# Substitutions in a nanobody directed at ribosomal protein uL23

The starting design was a nanobody of 118 residues, modelled against large ribosomal subunit protein uL23 from Thermoprotei. All structures and binding effects described here were computed, not measured in the laboratory.

Target sequence: MSVIRRFVLTEKALMLAEKENKITIIVDRSATKGVIKEQVEKLYGVKVEKVNTLITSRGEKKAIVKLAKENNAFDLLSRLGLL

Starting nanobody: EVQLVESGGGLVQPGGSLRLSCAASDYTNVLYIMGWYRQAPGKGREFVAAIFVSGSTFYADSVKGRFTISRDNSKNTVYLQMNSLRAEDTAVYYCAAADRDGGSFDYWGQGTQVTVSS

Predicted structure:
């Protein structure tokens, strides 16, 4: 069962994908950075360099996931049909 | 209710140029995002380019350096300048828009055919 609920595709999230190689996702409140890293790598076939999390004003856990340089975040979003 | 009307499609030789336009009719507010998708026969719809009201632009890798998206906020109109066209750019090009950030596109045009052939 995945802790990943959805991708965030706001202007800021797309800028992060293009400029900083980061994807932005909403995850279960209980998800740890380690679990998020593991599931992103497993589900999407990428390597994760770093995970930062925060709680939004709506009470959701948002993860900003930096991919390793051999992966391209914007290409991932396109390949998944999220664009 | 927003209606998107594309224009500018046609037949062009490889290496040529076309400029697509898309005007939003019956809309008094500024559209937050406008963009272009394309669909070739037998393929799924592919993202081409998008532009936010802020002026931020995004392009598919396959078109970077060849295509330029721009908008005229006073007319709620988006443009796609397509240079150095290739046979692989042949598709129906769809205009798309949304009036809010963070979602899928809500409004779609009927499409305009672009054919690149010698």
């Amino acid at each position: 069962m995945s802790v990943i609920r959805r991708f965030v595709l706001t202007e800021k999230a797309l800028m992060l994908a293009e400029k900083e190689n980061k994807i932005t996702i909403i995850v279960d409140r209980s998800a740890t950075k380690g679990v998020i890293k593991e599931q992103v790598e497993k589900l999407y076939g990428v390597k994760v360099e770093k995970v930062n999390t925060l709680i939004t004003s709506r009470g959701e856990k948002k993860a900003i996931v930096k991919l390793a340089k051999e992966n391209n975040a914007f290409d991932l979003l396109s390949r998944l049909g999220l664009l | 209710e927003v209606q998107l009307v594309e224009s500018g499609g046609g037949l062009v030789q490889p290496g040529g140029s076309l400029r697509l336009s898309c005007a939003a009719s019956d809309y008094t507010n500024v559209l937050y995002i406008m963009g272009w998708y394309r669909q070739a026969p037998g393929k799924g719809r592919e993202f081409v380019a998008a532009i936010f009201v802020s002026g931020s632009t995004f392009y598919a890798d396959s078109v970077k350096g060849r295509f330029t998206i721009s908008r005229d906020n006073s007319k709620n109109t988006v443009y796609l300048q397509m240079n150095s066209l290739r046979a692989e750019d042949t598709a129906v090009y769809y205009c798309a828009a949304a009036d809010r950030d963070g979602g899928s596109f809500d409004y779609w045009g009927q499409g305009t055919q672009v054919t690149v052939s010698s």

Residues are numbered sequentially along each chain, not by an antibody scheme. In CDR2, the binder's Ser54 and Ser56 hydrogen-bonded to Glu11 of a target helix, Phe52 packed against Glu11 and Leu14, and Phe58 covered the target's Leu14, Met15, Glu18 and Phe74. Asp101 of CDR3 rested on the target's Thr10 and hydrogen-bonded to the Glu11 backbone. In the framework, Tyr37 and Phe47 met the target's terminal Leu83, Phe47 also reached Phe74, and Asp61 lay near the like-charged target Asp75.

Each design was compared with its parent, the best design up to that point.

## S104R

The binder's Ser104, in CDR3, had no steady contact with the target. With arginine present, the binder's hold was predicted to tighten, and this design became the parent. Arg104 formed no lasting contact either, so the contacts did not explain the gain.

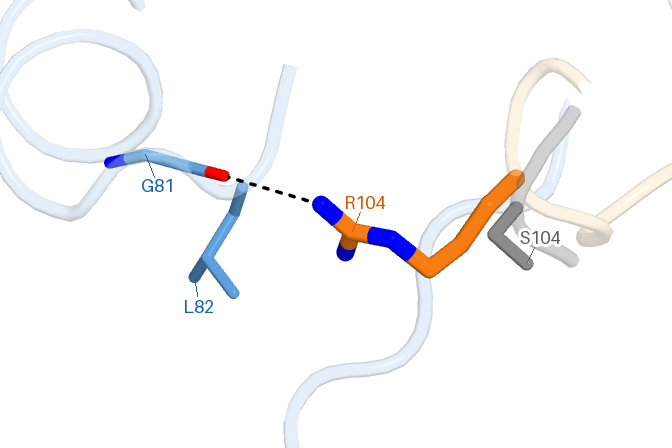
S104R near target Gly81 and Leu82, with the old side chain gray, the new one orange and target residues blue. Here and below, any dashes link polar atoms that lie close in one sampled model; the description keeps to bonds found in a majority of the models.

## F52H

Phe52 of CDR2 packed against the target's Glu11 and Leu14. Taken on its own, F52H appeared to disfavor predicted binding strongly and was discarded. The variant could not be placed confidently on the target. Histidine is smaller and more polar, and probably made a poor partner for Leu14.

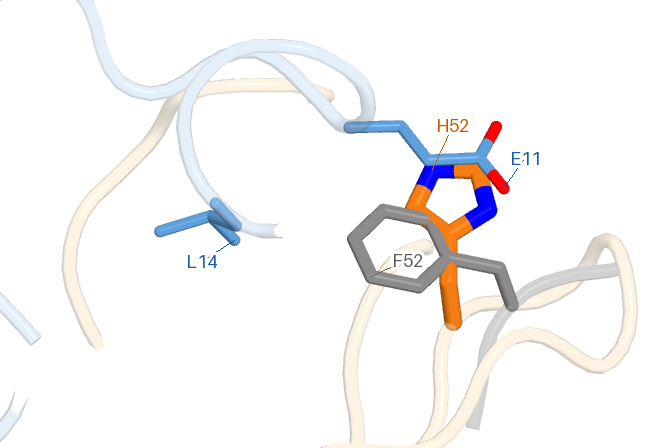
F52H with target Glu11 and Leu14.

## S56K

Ser56 of CDR2 hydrogen-bonded to the target's Glu11. In the model, S56K probably impaired recognition, and serine was retained. No reliable binding arrangement emerged. Despite its complementary charge, lysine may have been too long to replace a hydroxyl sitting close to the carboxylate.

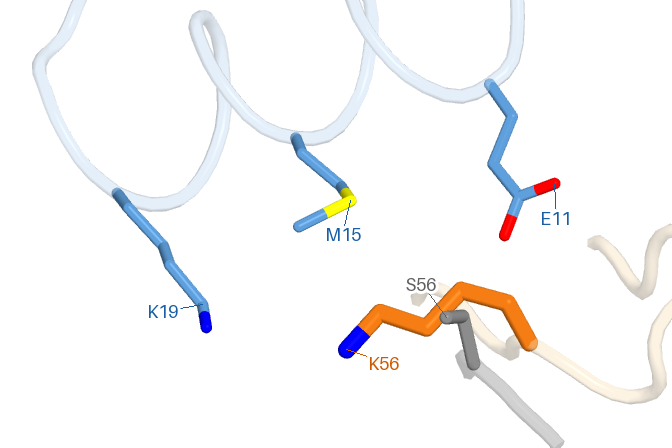
S56K with target Glu11, Met15 and Lys19.

## F105G

Phe105 of CDR3 made no sustained target contact. The glycine variant had higher predicted affinity than its parent and replaced it. Gly105 also stayed off the target, but the binder's Arg104 now hydrogen-bonded to the Leu9 backbone and packed on Leu83, while Ser56 packed on Glu11. Removing the ring may have freed the loop to bring its arginine into reach.

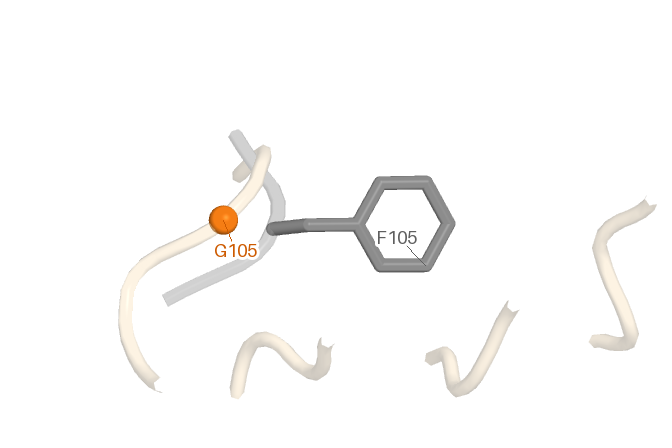
F105G, with no target residue close enough to be drawn.

## T57R

Thr57 of CDR2 only grazed the target's Glu18. With T57R, the complex was expected to form about as readily, and the parent stood. Arginine remained just as marginal to Glu18, suggesting that a nearby opposite charge offered little without a geometry that allowed pairing.

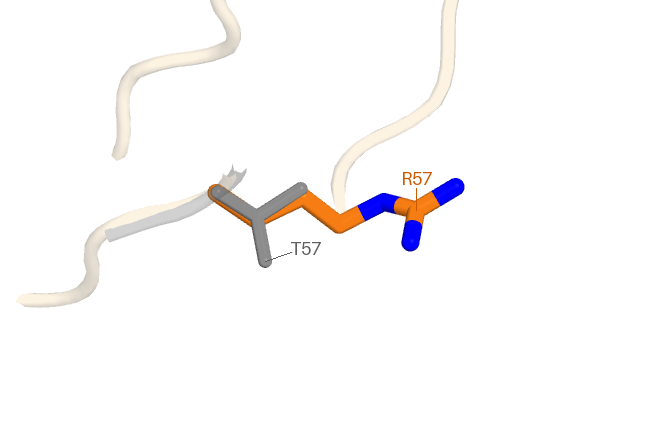
T57R, with no target residue within drawing range.

## S54D

Ser54 of CDR2 donated a hydrogen bond to the target's Glu11. The computed effect of S54D was highly unfavorable for binding, and it was rejected. The model settled on no dependable pose, plausibly because aspartate removed a donor and set a negative charge beside the glutamate.

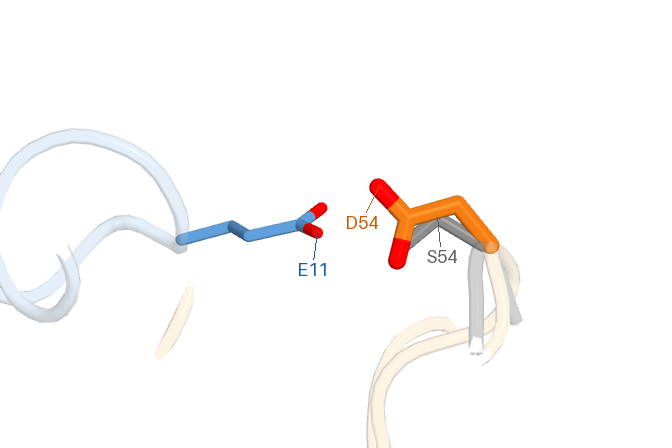
S54D, laid onto the earlier design's pose, with target Glu11.

## R104P

The binder's Arg104 bonded to the backbone of target Leu9 and packed on Leu83. With proline in its place, the modelled hold loosened greatly, so arginine stayed. Pro104 had no stable contact, and although the binder's Gly102 gained a backbone-to-backbone hydrogen bond with Leu9, Asp101 lost its bond to Glu11. Proline lacks arginine's reach and donor groups, and may also have distorted the loop.

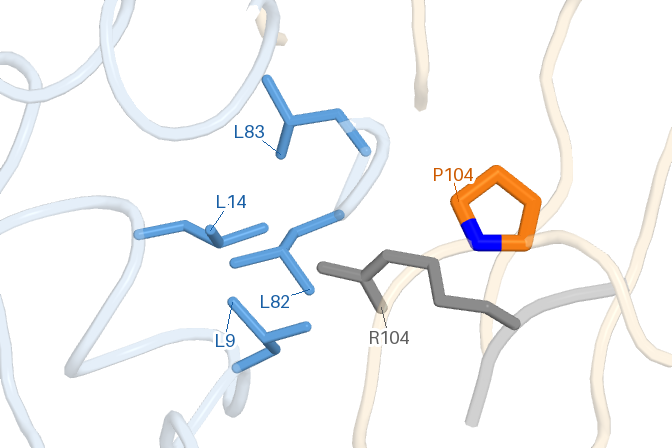
R104P with target Leu9, Leu14, Leu82 and Leu83.

## R104L

Leucine next replaced the same arginine, still engaged with the target's Leu9 and Leu83. By itself, R104L appeared to disfavor computed binding severely and was dropped. Leu104 merely brushed the target's Leu82 and Leu83. Hydrophobicity alone seemed insufficient, even beside these leucines, without length or a side-chain donor.

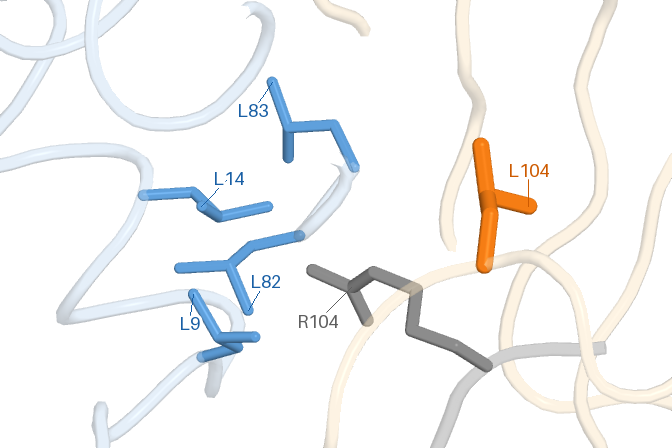
R104L with target Leu9, Leu14, Leu82 and Leu83.

## I33R

Ile33 of CDR1 had no persistent target contact. According to the model, I33R probably enhanced recognition, and it was carried forward. Arg33 touched the target's Leu14 and Leu83 only lightly. The binder's Arg104, however, exchanged its Leu9 bond for one to the Gly81 backbone and gained packing on Leu82, while Ser56 lost its packing on Glu11. The benefit may therefore have been indirect, seating CDR3 against the end of the target chain.

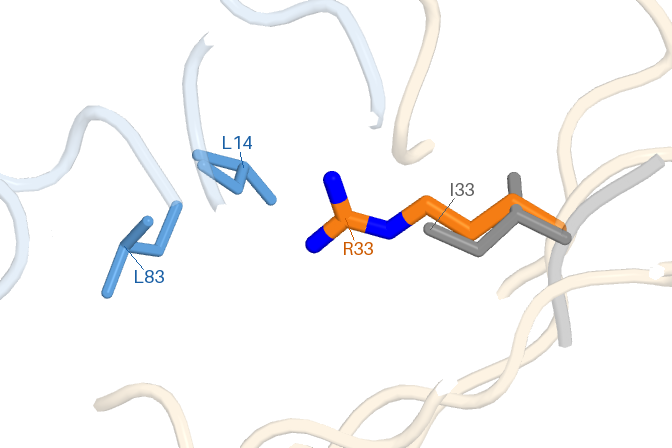
I33R with target Leu14 and Leu83.

## R104Y

In this parent, Arg104 hydrogen-bonded to the backbone of target Gly81 and Leu82 and packed on Leu82 and Leu83. The tyrosine variant showed lower predicted affinity and was set aside. Tyr104 kept only the Leu83 packing. Its ring supplied nonpolar surface, but apparently could not reproduce the backbone bonds of a flexible chain tipped with guanidinium.

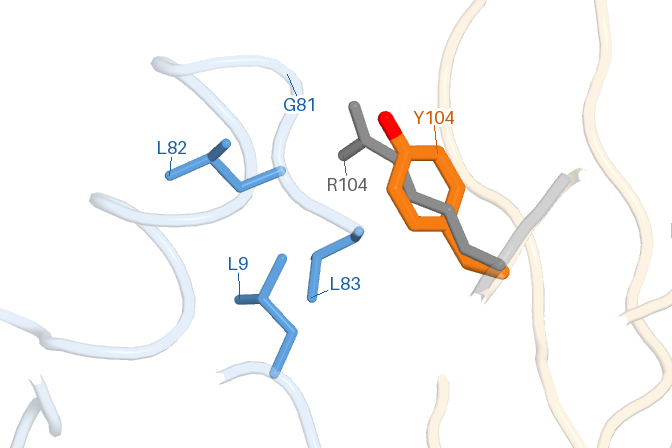
R104Y with target Leu9, Gly81, Leu82 and Leu83.

## F58L

Phe58 of CDR2 lay across the target's Leu14, Met15, Glu18 and Phe74. After F58L, the complex was predicted to form about as readily, leaving the parent unchanged. Leucine covered the same residues. The binder's Phe52 and Ser56 gained packing on Met15, whereas Phe47 lost Phe74 and Phe52 lost Leu14. This patch seemed to accept either hydrophobic shape through local repacking.

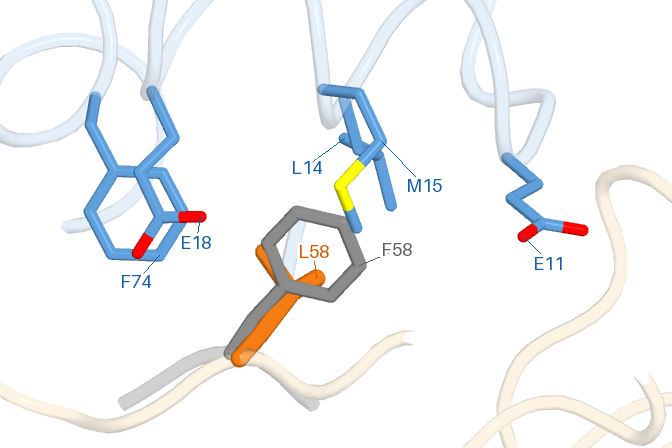
F58L with target Glu11, Leu14, Met15, Glu18 and Phe74.

## L31F

Leu31 of CDR1 did not consistently touch the target. The computed effect of L31F was roughly neutral, and it was not adopted. Phe31 likewise stayed clear, so the larger side chain presumably had no target surface to bury.

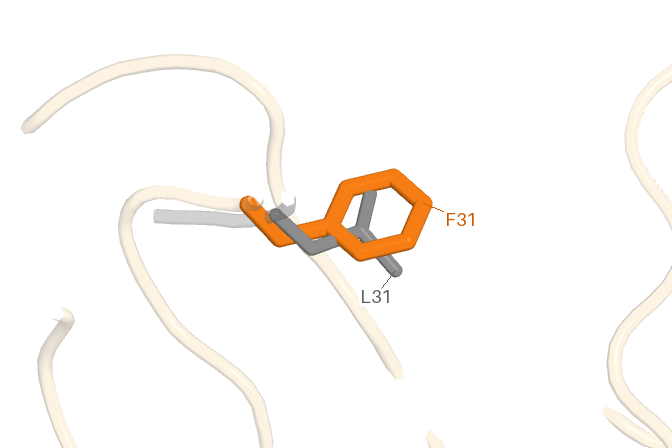
L31F, with no target residue near enough to show.

## Y32H

Tyr32 of CDR1 hydrogen-bonded to the target's Glu11 in the parent. With histidine there, the predicted hold was essentially maintained, and tyrosine was kept. His32 scarcely reached Glu11, while the binder's Ser56 regained packing on it. The tyrosine bond seemed dispensable, perhaps because the CDR2 serines already served the glutamate.

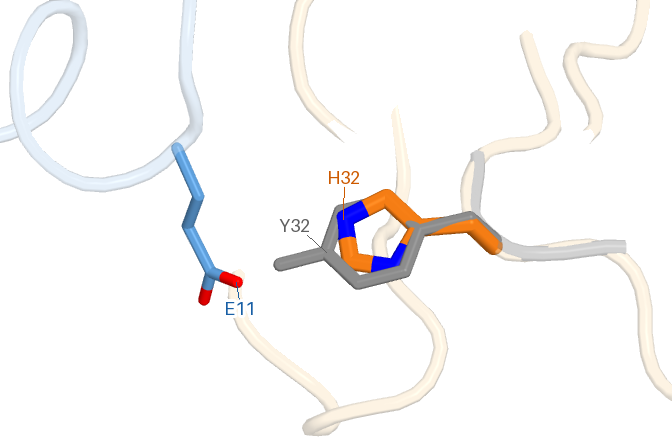
Y32H with target Glu11.

## S54W

Tryptophan was tried at binder Ser54, a hydrogen-bond partner of target Glu11. In isolation, S54W appeared to disfavor modelled binding heavily and was rejected. No trustworthy placement was found. The bulky indole probably could not fit where the hydroxyl had; together with S54D, this suggested a need for a small, uncharged donor.

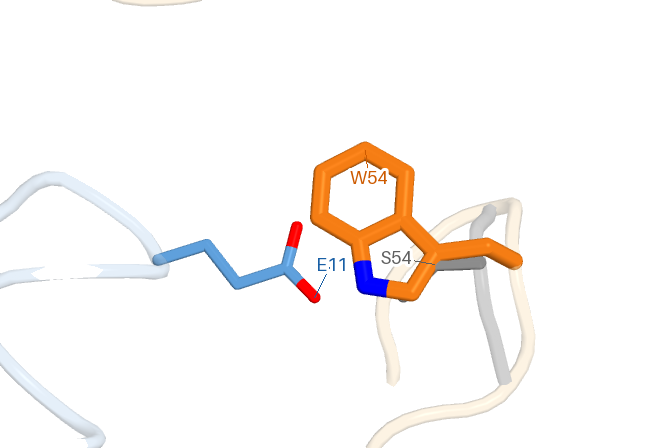
S54W, overlaid on the earlier design's pose, with target Glu11.

## G102A

Gly102 of CDR3 made glancing contact with the target's Leu9 and Thr10. In the model, G102A probably left recognition intact, and the parent remained. Ala102 skimmed only Leu9, so the added methyl group seemed to be accommodated without providing useful packing.

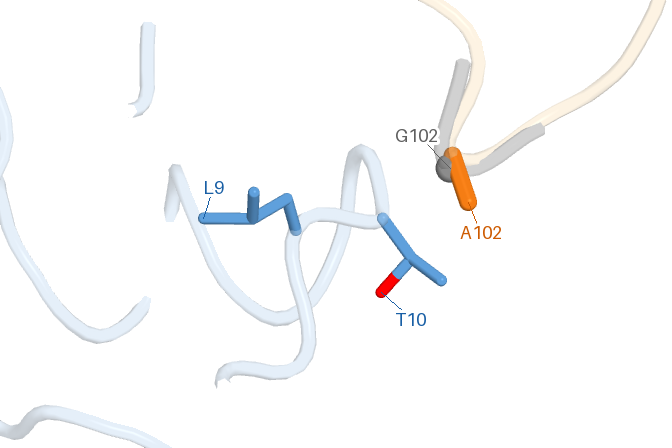
G102A with target Leu9 and Thr10.

## F52S

Serine replaced the binder's Phe52, which rested on target Glu11 and Leu14. The variant's predicted affinity fell below the parent's, and it was not kept. Ser52 hydrogen-bonded to Glu11 and the binder's Ser56 gained packing there, but Phe58 lost contact with Glu18. As with histidine, a polar group apparently could not replace the nonpolar ring, although the new bond may have softened the loss.

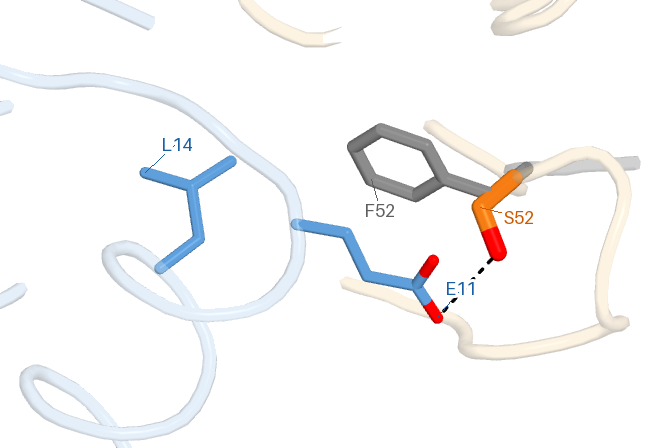
F52S with target Glu11 and Leu14.

## D101P

Asp101 of CDR3 packed on the target's Thr10 and hydrogen-bonded to the Glu11 backbone. With D101P, the complex was expected to form about as readily, and aspartate was retained. Pro101 barely met Thr10 and lacked the hydrogen bond, while the binder's Ser56 gained packing on Glu11. The aspartate's contacts thus appeared less important than they looked.

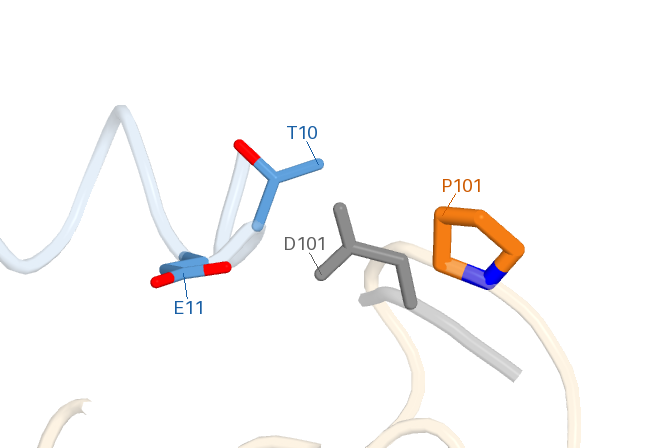
D101P with target Thr10 and Glu11.

## The I33R/S104R/F105G design

The best design overall carried I33R/S104R/F105G and was predicted to bind far better than the start, with a confidently modelled interface.

Final nanobody: EVQLVESGGGLVQPGGSLRLSCAASDYTNVLYRMGWYRQAPGKGREFVAAIFVSGSTFYADSVKGRFTISRDNSKNTVYLQMNSLRAEDTAVYYCAAADRDGGRGDYWGQGTQVTVSS

Besides the Arg104 contacts and the Tyr32 bond to Glu11, it had acquired a hydrogen bond from binder Tyr37 to the Leu83 backbone and a salt bridge between binder Lys64 and target Glu18.

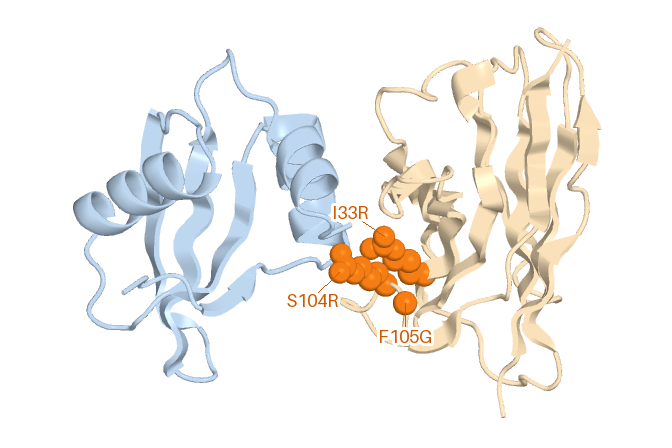
The final complex, with the target pale blue, the binder pale orange and the side chains changed by I33R/S104R/F105G as orange spheres.

## What the target asks of a binder

At the target's Glu11, the predictions favored small, uncharged donors, namely serines at binder positions 54 and 56. Over Leu14 and the neighboring helical surface, they favored phenylalanine at 52 and either phenylalanine or leucine at 58. The framework's Tyr37 and Phe47 covered Leu83, though neither was varied.

At the target's Gly81 to Leu83, the predictions favored arginine at binder position 104, combining packing with hydrogen bonds to the backbone. Gly105 and Arg33 appeared to support it indirectly. Binder positions 31, 32, 57, 101 and 102 tolerated the substitutions tried, without benefit.

The predictions argued against negative charge or bulk at 54, lysine at 56, polar residues at 52, and replacing the arginine at 104 with proline, leucine or tyrosine.